# A helical minibinder against a Thermanaerothrix methyltransferase

The starting design is a 69-residue minibinder that lays its first and third helices against strands and loops of its target, the methylated-DNA--protein-cysteine methyltransferase from Thermanaerothrix. Every structure and binding effect described here is computed, not measured.

Target sequence: MALVVGHLPNSPIGPISIWATPNGVIRLTIGGSIIEISSEGTGLKKARSILHQALDEVAAYLAGQLRQFRVPLDWLVVSPSSRPILEYTYTIPFGEVRTYGEIAAHLGRPKAARAVGSAMAHNPIPLIIPCHRVIGSDRTLHGYGAGEGLPTKVWLLQLEGHQIVNQRVA

Starting design: MSRRRGRRAITPAELLREFERWLREFPGRPMLRAELDRFDREIQPELGDNPDARRLWRALRDLARRAAR

In silico complex, binder last:
């Protein structure tokens, strides 16, 4: 199975790397640097096509020109316990937010807010799975596991039309 | 790796996290082939009979092999 890696080196939130296979995107990182390398294998052309689509969509999203990602994701990189949580998170629309408790309640597990938080922290594909749209019940941002942390989450929420005051969505 | 001893096969999600954590041991330098071979030996028992984890590991290892010296 082919694995390809590509970059947006000059994004507004720092350098971005995207990893893809013929089955979909498996990873997105914000910040840092990574050596660009591609493995040979079955489906190399499909993996490159998925990678190029992901790079184009992420660039368009960060430019304020795209509100819904269409690139396929490989959900095998999401743990079975996180998968229902991240599948729901994936459906949160651009410009909306949800609380950790609301997601837990939606899944029939109203006491599982801590598990929702763990799923956010282990999200392998931020931006496309929009964990930045998940906030505390008091509307505080709590944390963000990508880029510069909370400053990156603030930037993304502001891109989506939110006002942020004292690390809370106004 | 120590918290996964003797229970169940590593999942693809766990494998990706372990691989990325291991990659951070080489900031600003290429990994050595011996370092990759050592990590491969450590991962092999963790893969068990999980075909998705094995398929992902082959792709990650092939990627790392091209970067190794």
């Amino acid at each position: 199975m082919a694995l390809v890696v590509g970059h947006l080196p000059n994004s507004p939130i720092g350098p971005i790397s995207i990893w893809a296979t013929p089955n979909g995107v498996i990873r997105l990182t914000i910040g840092g640097s990574i050596i660009e390398i591609s493995s040979e294998g079955t489906g190399l052309k499909k993996a490159r096509s998925i990678l190029h689509q992901a790079l184009d969509e992420v660039a368009a999203y960060l430019a304020g020109q795209l509100r819904q990602f269409r690139v396929p994701l490989d959900w095998l990189v999401v743990s079975p316990s996180s998968r229902p949580i991240l599948e729901y998170t994936y459906t949160i629309p651009f410009g909306e937010v949800r609380t950790y408790g609301e997601i837990a309640a939606h899944l029939g597990r109203p006491k599982a807010a801590r598990a929702v938080g763990s799923a956010m922290a282990h999200n392998p594909i931020p931006l496309i799975i929009p964990c930045h749209r998940v906030i505390g019940s008091d509307r505080t941002l709590h944390g963000y596991g990508a880029g510069e942390g909370l400053p990156t989450k603030v930037w993304l929420l502001q891109l989506e039309g939110h006002q942020i005051v004292n690390q809370r969505v106004a | 790796m120590s918290r996964r001893r003797g229970r169940r096969a590593i999942t693809p999600a766990e494998l990706l996290r372990e691989f990325e954590r291991w990659l951070r041991e080489f900031p600003g330098r290429p990994m050595l082939r011996a370092e990759l071979d050592r990590f491969d030996r450590e991962i092999q028992p963790e893969l068990g009979d999980n075909p998705d984890a094995r398929r992902l590991w082959r792709a990650l290892r092939d990627l790392a092999r091209r970067a190794a010296r």

On the binder's first helix, L16 rests against target R27 and V77, F19 meets target W19, and E20 forms a salt bridge with target R27. On the third helix, L60 and L63 cover a hydrophobic patch around target L3 and W19, while R66 hydrogen-bonds to the backbone of target S38. Each new design is compared with the working design, the best one up to that point.

## The salt bridge and the hydrophobic patch

The first mutation, E20Q, puts an amide in place of the binder carboxylate that pairs with target R27. This design scores below the start. Q20 still lies against the arginine, but the salt bridge is gone, which suggests that the charge contributes something that shape alone cannot.

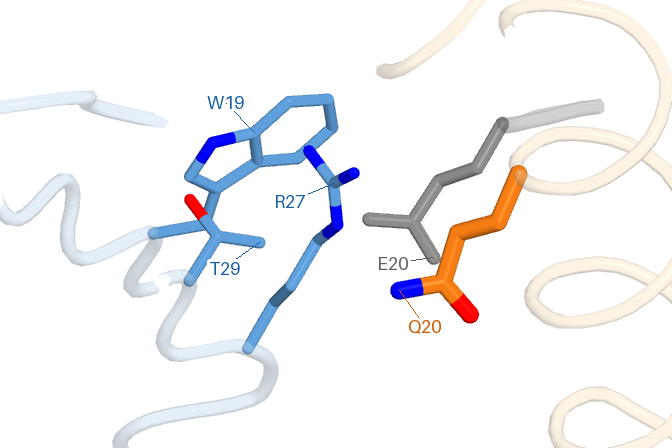
E20Q beside target W19, R27 and T29, with the old side chain in gray, the new one in orange and target residues in blue. Throughout, dashed lines are the polar contacts of just the one model drawn; only those that persist from model to model count as bonds in the text.

L60V shortens the third-helix leucine that touches target L3 and W19. The result is far inferior by the score, and the binder has no reliable modelled placement. Valine probably falls short of the patch, and its branching near the backbone is less suited to a helix.

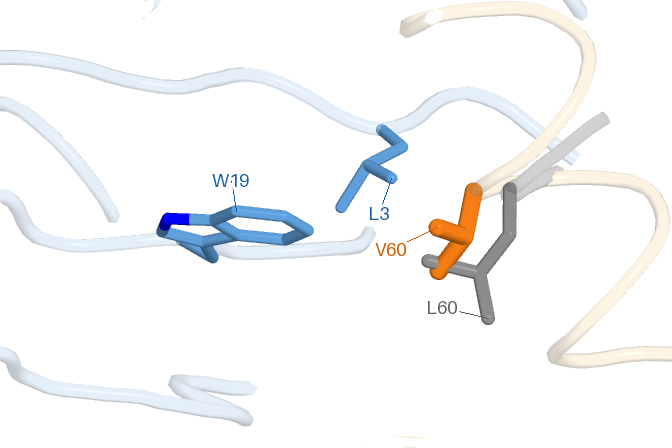
L60V with target L3 and W19.

## Around the target's I35 and I37 loop

P27V changes a proline in the loop after the binder's first helix, where it makes no consistent contact with the target. The mutation is expected to enhance affinity greatly, and it enters the working design. V27 reaches target S33 and I35, plausibly extending the hydrophobic interface while freeing the backbone from proline's constraint.

Contacts shift elsewhere too. Binder P12 meets target V77, binder L56 meets target L76, and binder R66 hydrogen-bonds to the backbone of target L3, while binder A13 leaves target V78 and S79.

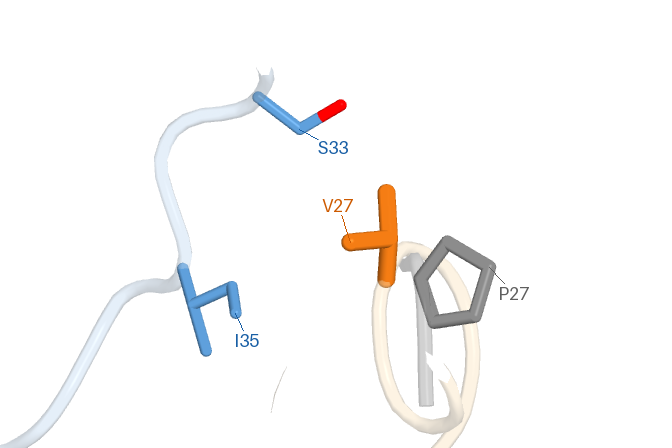
P27V near target S33 and I35, with the old binder laid onto the new pose.

L23F+L63F turns two binder leucines into aromatics. L23 touches target W19, I35 and I37, and L63 touches target L3, W19 and I37. The pair scores below the working design. F23 retains only target I35, whereas F63 keeps its neighbours and adds target V5. Some contacts near target L76 and V77 disappear, so the rings may nudge the binder into a poorer fit, though neither can be blamed alone.

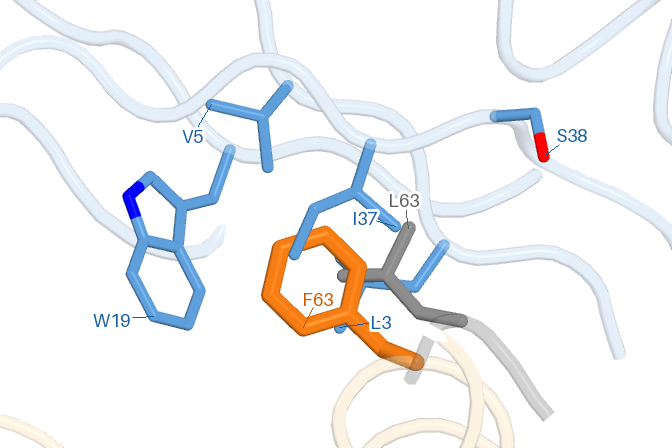
L63F among target L3, V5, W19, I37 and S38.

## Along the two helical faces

E20D keeps the charge but shortens the binder residue that touches target W19 and pairs with target R27. It is expected to reduce affinity. D20 still makes the salt bridge, yet no longer touches the tryptophan. Taken with E20Q, this suggests that the position needs both glutamate's charge and its reach.

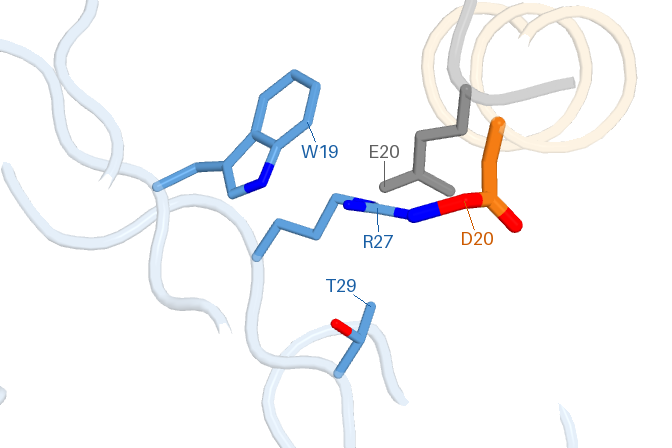
E20D with target W19, R27 and T29.

R55Q+A67D alters the third helix at R55, which lies against target M1, and at A67, which lies against target I37. The design scores far below the working one, with no dependable binding arrangement. A charged aspartate beside a hydrophobic isoleucine is a plausible cause, but the loss of the long arginine may also matter.

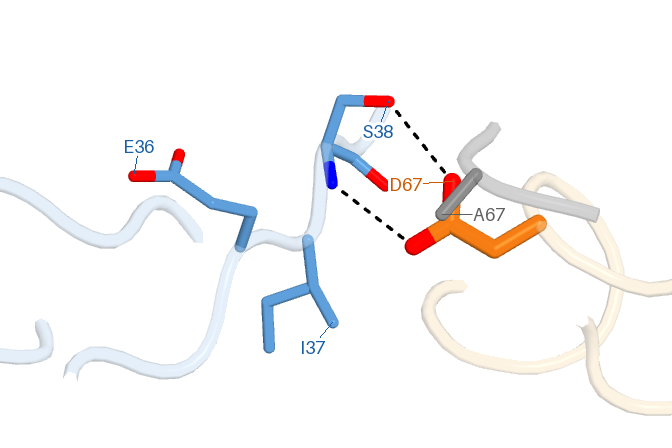
A67D beside target E36, I37 and S38.

L16P+E20R replaces the binder leucine touching target R27 and V77, along with the glutamate paired with that same arginine. A large reduction in affinity is expected, and the binder's position becomes uncertain. Either mutation could be responsible: proline interrupts a helix's backbone hydrogen bonds, and R20 would bring one positive charge up against another.

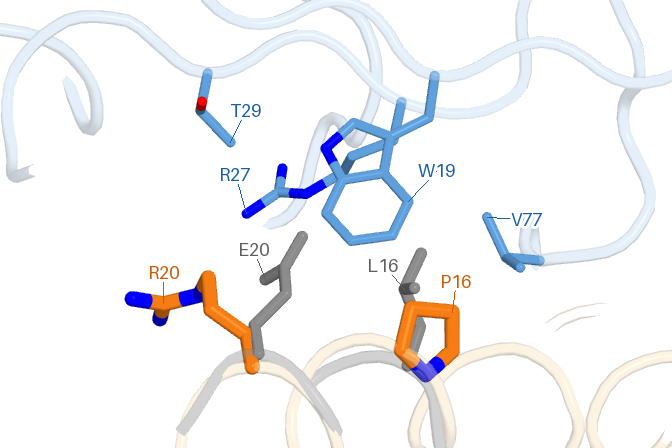
L16P+E20R laid onto the earlier design's pose, with target W19, R27, T29 and V77.

A59Q+L60A enlarges one binder residue and trims the next. A59 sits against target M1 and L3, and L60 also meets target L3. This combination is far inferior by the score and yields no trustworthy complex. Glutamine may crowd a tight spot while alanine leaves a hydrophobic gap, in keeping with L60V. The working design still carries only P27V.

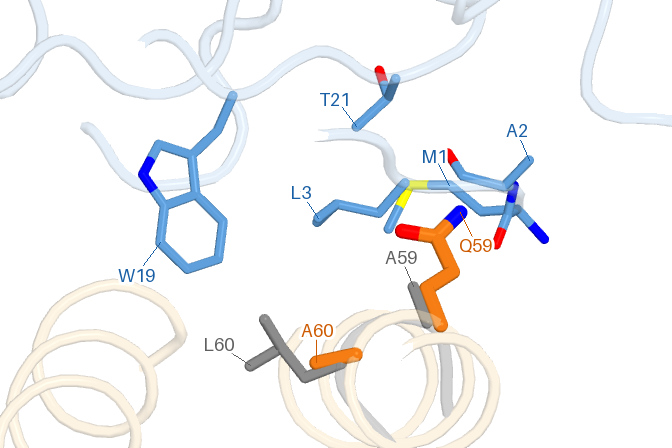
A59Q+L60A laid onto the earlier design's pose, with target M1, A2, L3, W19 and T21.

## The surface around target L3, W19 and R27

L16F+L60M swaps two binder leucines for other hydrophobic residues, at positions touching target R27 and V77 (L16) and target L3 (L60). The design is superior by the score, so both mutations join P27V in the working design.

F16 spreads across target L3, W19, I26 and R27, and M60 keeps the contact with target L3. Binder E20 also gains a hydrogen bond to target W19, although a few peripheral contacts drop away. The ring's broader coverage is a tempting explanation, but its contribution is not separated from the methionine's.

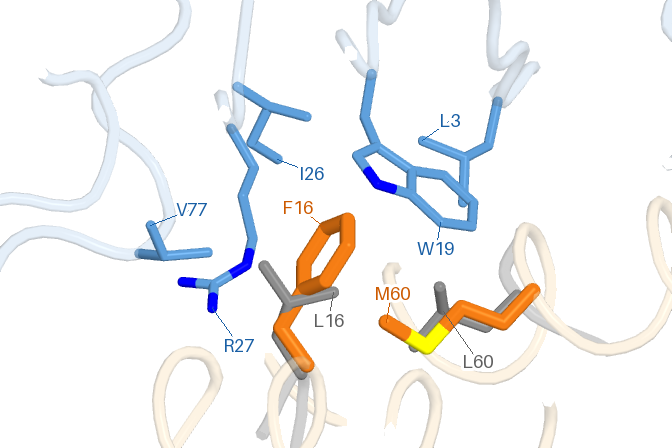
L16F+L60M with target L3, W19, I26, R27 and V77.

E20Q is now tried in this background, where the glutamate has both the hydrogen bond to target W19 and the salt bridge to target R27. It scores far below the working design, and no convincing placement emerges. The new hydrophobic residues apparently cannot make up for the missing charge.

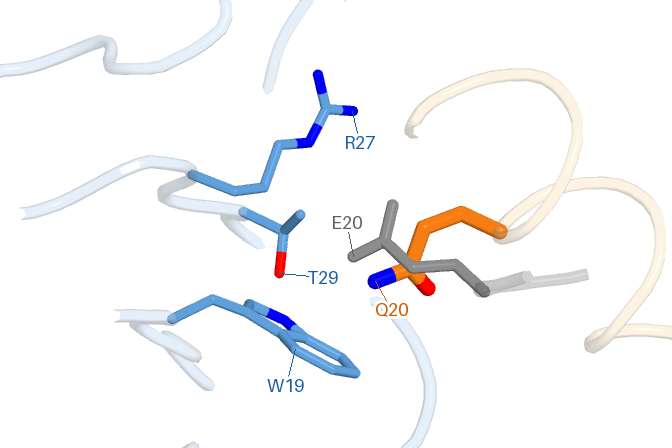
E20Q alongside target W19, R27 and T29.

A59V adds two methyl groups to the binder alanine that rests against target M1. This is expected to reduce affinity sharply, and the complex is too uncertain to read contacts from. The helix probably passes too close to the target here for a larger side chain, which would also fit the design containing A59Q.

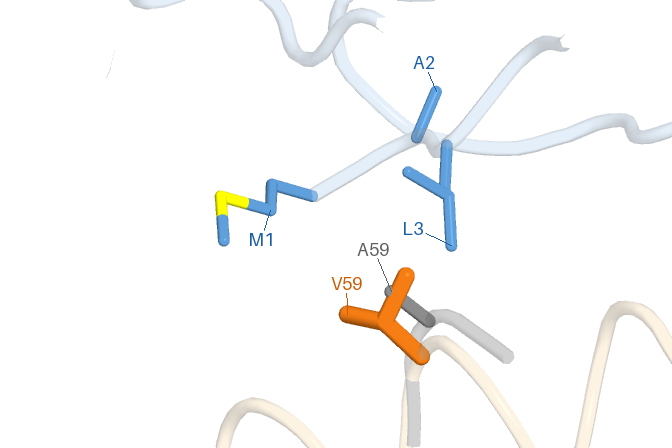
A59V next to target M1, A2 and L3.

F16N+E20Y replaces the binder ring that covers target L3, W19, I26 and R27, together with the glutamate that bonds to target W19 and R27. By the score the pair is far inferior, leaving the binder without a well-defined position. Asparagine offers little hydrophobic surface and tyrosine cannot supply the salt bridge, so both may contribute.

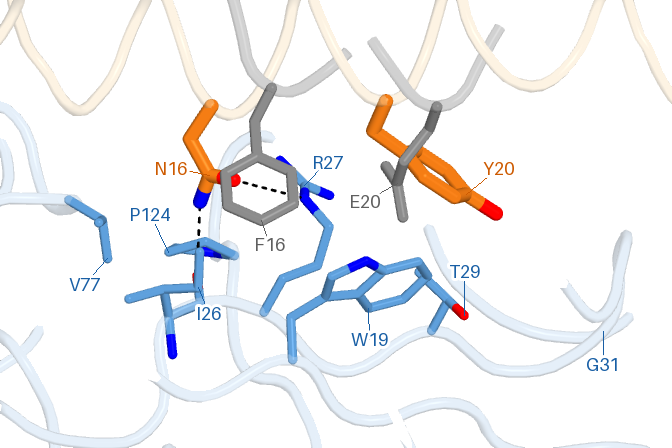
F16N+E20Y with target residues including W19, I26, R27 and V77.

## The first helix, from centre to rim

L23M puts a flexible, unbranched side chain where the binder's leucine touches target W19, I35 and I37. The design scores about level with the working one, and L23 stays. M23 touches only target I35, but small gains elsewhere, including a hydrogen bond from binder R66 to the backbone of target S38, may compensate. F23 loses the same contacts, so that loss alone is a doubtful explanation for the L23F+L63F result.

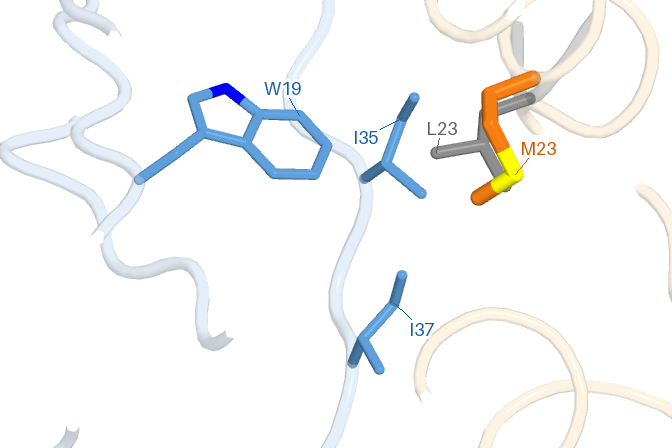
L23M with target W19, I35 and I37.

F16V keeps binder position 16 hydrophobic but removes the ring spanning target L3, W19, I26 and R27. Affinity is expected to fall steeply, and no reliable pose remains. Since leucine and phenylalanine both support a modelled complex, valine is probably too short, and it may also weaken the helix.

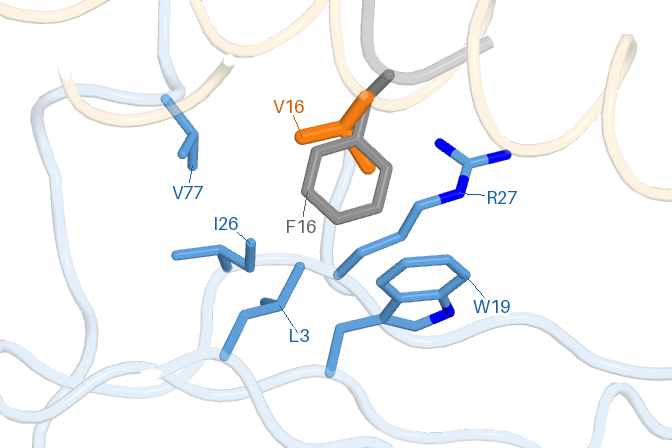
F16V with target L3, W19, I26, R27 and V77.

R24I changes a binder arginine that only grazes target I35. The score is essentially unchanged, and the mutation is not kept. I24 is just as marginal a neighbour, suggesting that extra hydrophobicity achieves little where a side chain hardly reaches the target.

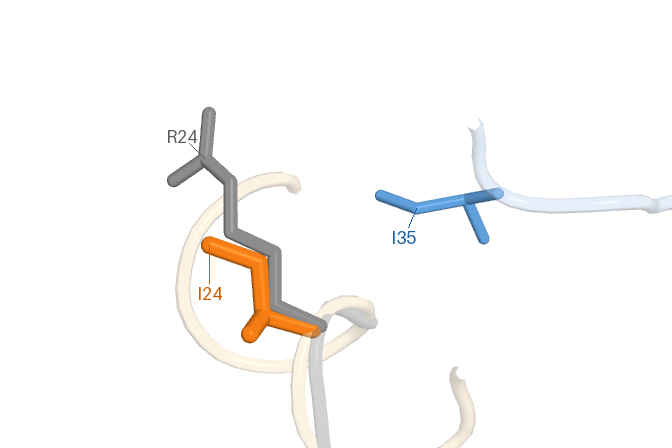
R24I near target I35.

E25Q neutralizes a first-helix glutamate that has no lasting contact with the target. This design scores above the working design and takes its place. Q25 makes no lasting contact either. Elsewhere, binder L63 gains target V4, binder A67 meets target I37, and binder R66 recovers its hydrogen bond to target S38. Other contacts are lost, including the hydrogen bond from binder E20 to target W19. The effect may be indirect, and the contacts do not clearly explain it.

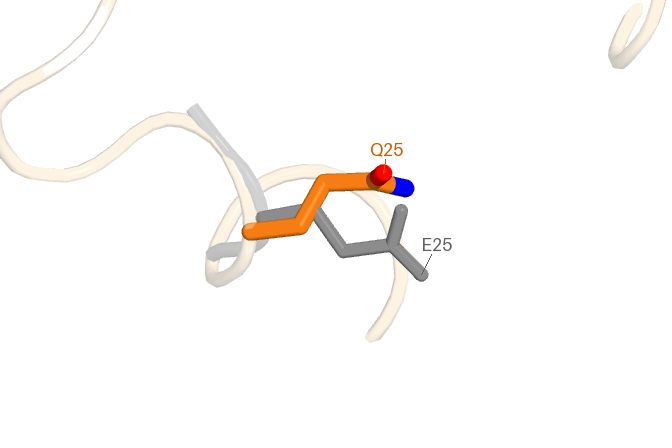
E25Q, with no target residue close enough to be drawn.

## Target V77 and the patch beside L3

P12S+L63Y changes the binder proline touching target V77 and the binder leucine nestled among target L3, V4, W19 and I37. The design scores far below the working one, and neither mutation is kept. S12 still meets target V77, Y63 trades target V4 for V5, and binder R66 loses its hydrogen bond to target S38. A bulky ring with a polar tip may suit this patch poorly. That fits the L63F design too, although neither aromatic is tested alone.

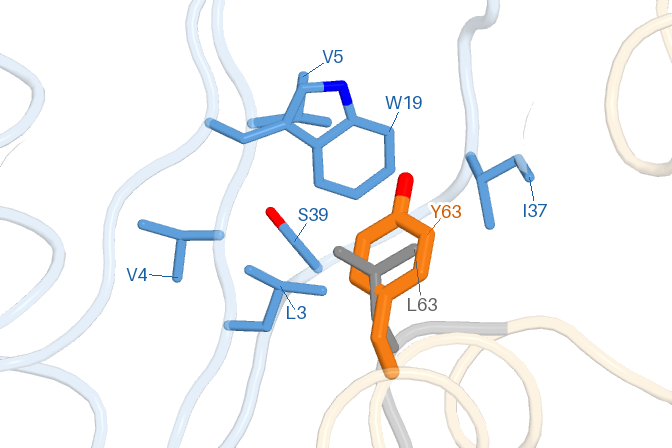
L63Y among target L3, V4, V5, W19, I37 and S39.

## The whole interface

The best design overall is L16F+E25Q+P27V+L60M, which scores far above the start and has a confidently predicted interface.

Final design: MSRRRGRRAITPAELFREFERWLRQFVGRPMLRAELDRFDREIQPELGDNPDARRLWRAMRDLARRAAR

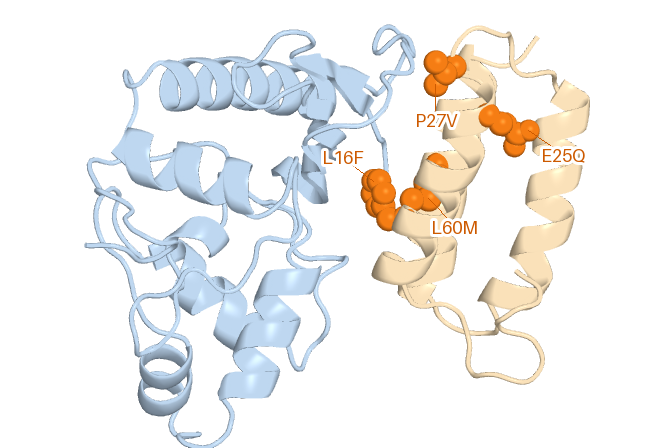
The final complex, with the target in pale blue, the binder in pale orange and side chains that differ from the start as orange spheres.

The predictions favor a binder that covers the hydrophobic surface around target L3 and W19 while pairing a negative charge with target R27. On the binder's first helix, that means a large hydrophobic residue at 16, phenylalanine in the best design, and glutamate at 20, where neither glutamine nor aspartate is an equal substitute. Position 23 accepts leucine or methionine, and valine at loop position 27 extends the interface to target I35. Glutamine is favored over glutamate at 25, for reasons that remain unclear.

On the binder's third helix, the favored pattern is a small alanine at 59, a long hydrophobic leucine or methionine at 60, and leucine at 63, with R66 hydrogen-bonding to the target backbone. The clearest things to avoid are valine at 16, 59 or 60 and loss of the negative charge at 20. Paired mutations also argue, less directly, against proline or asparagine at 16, aromatics at 63 and aspartate at 67.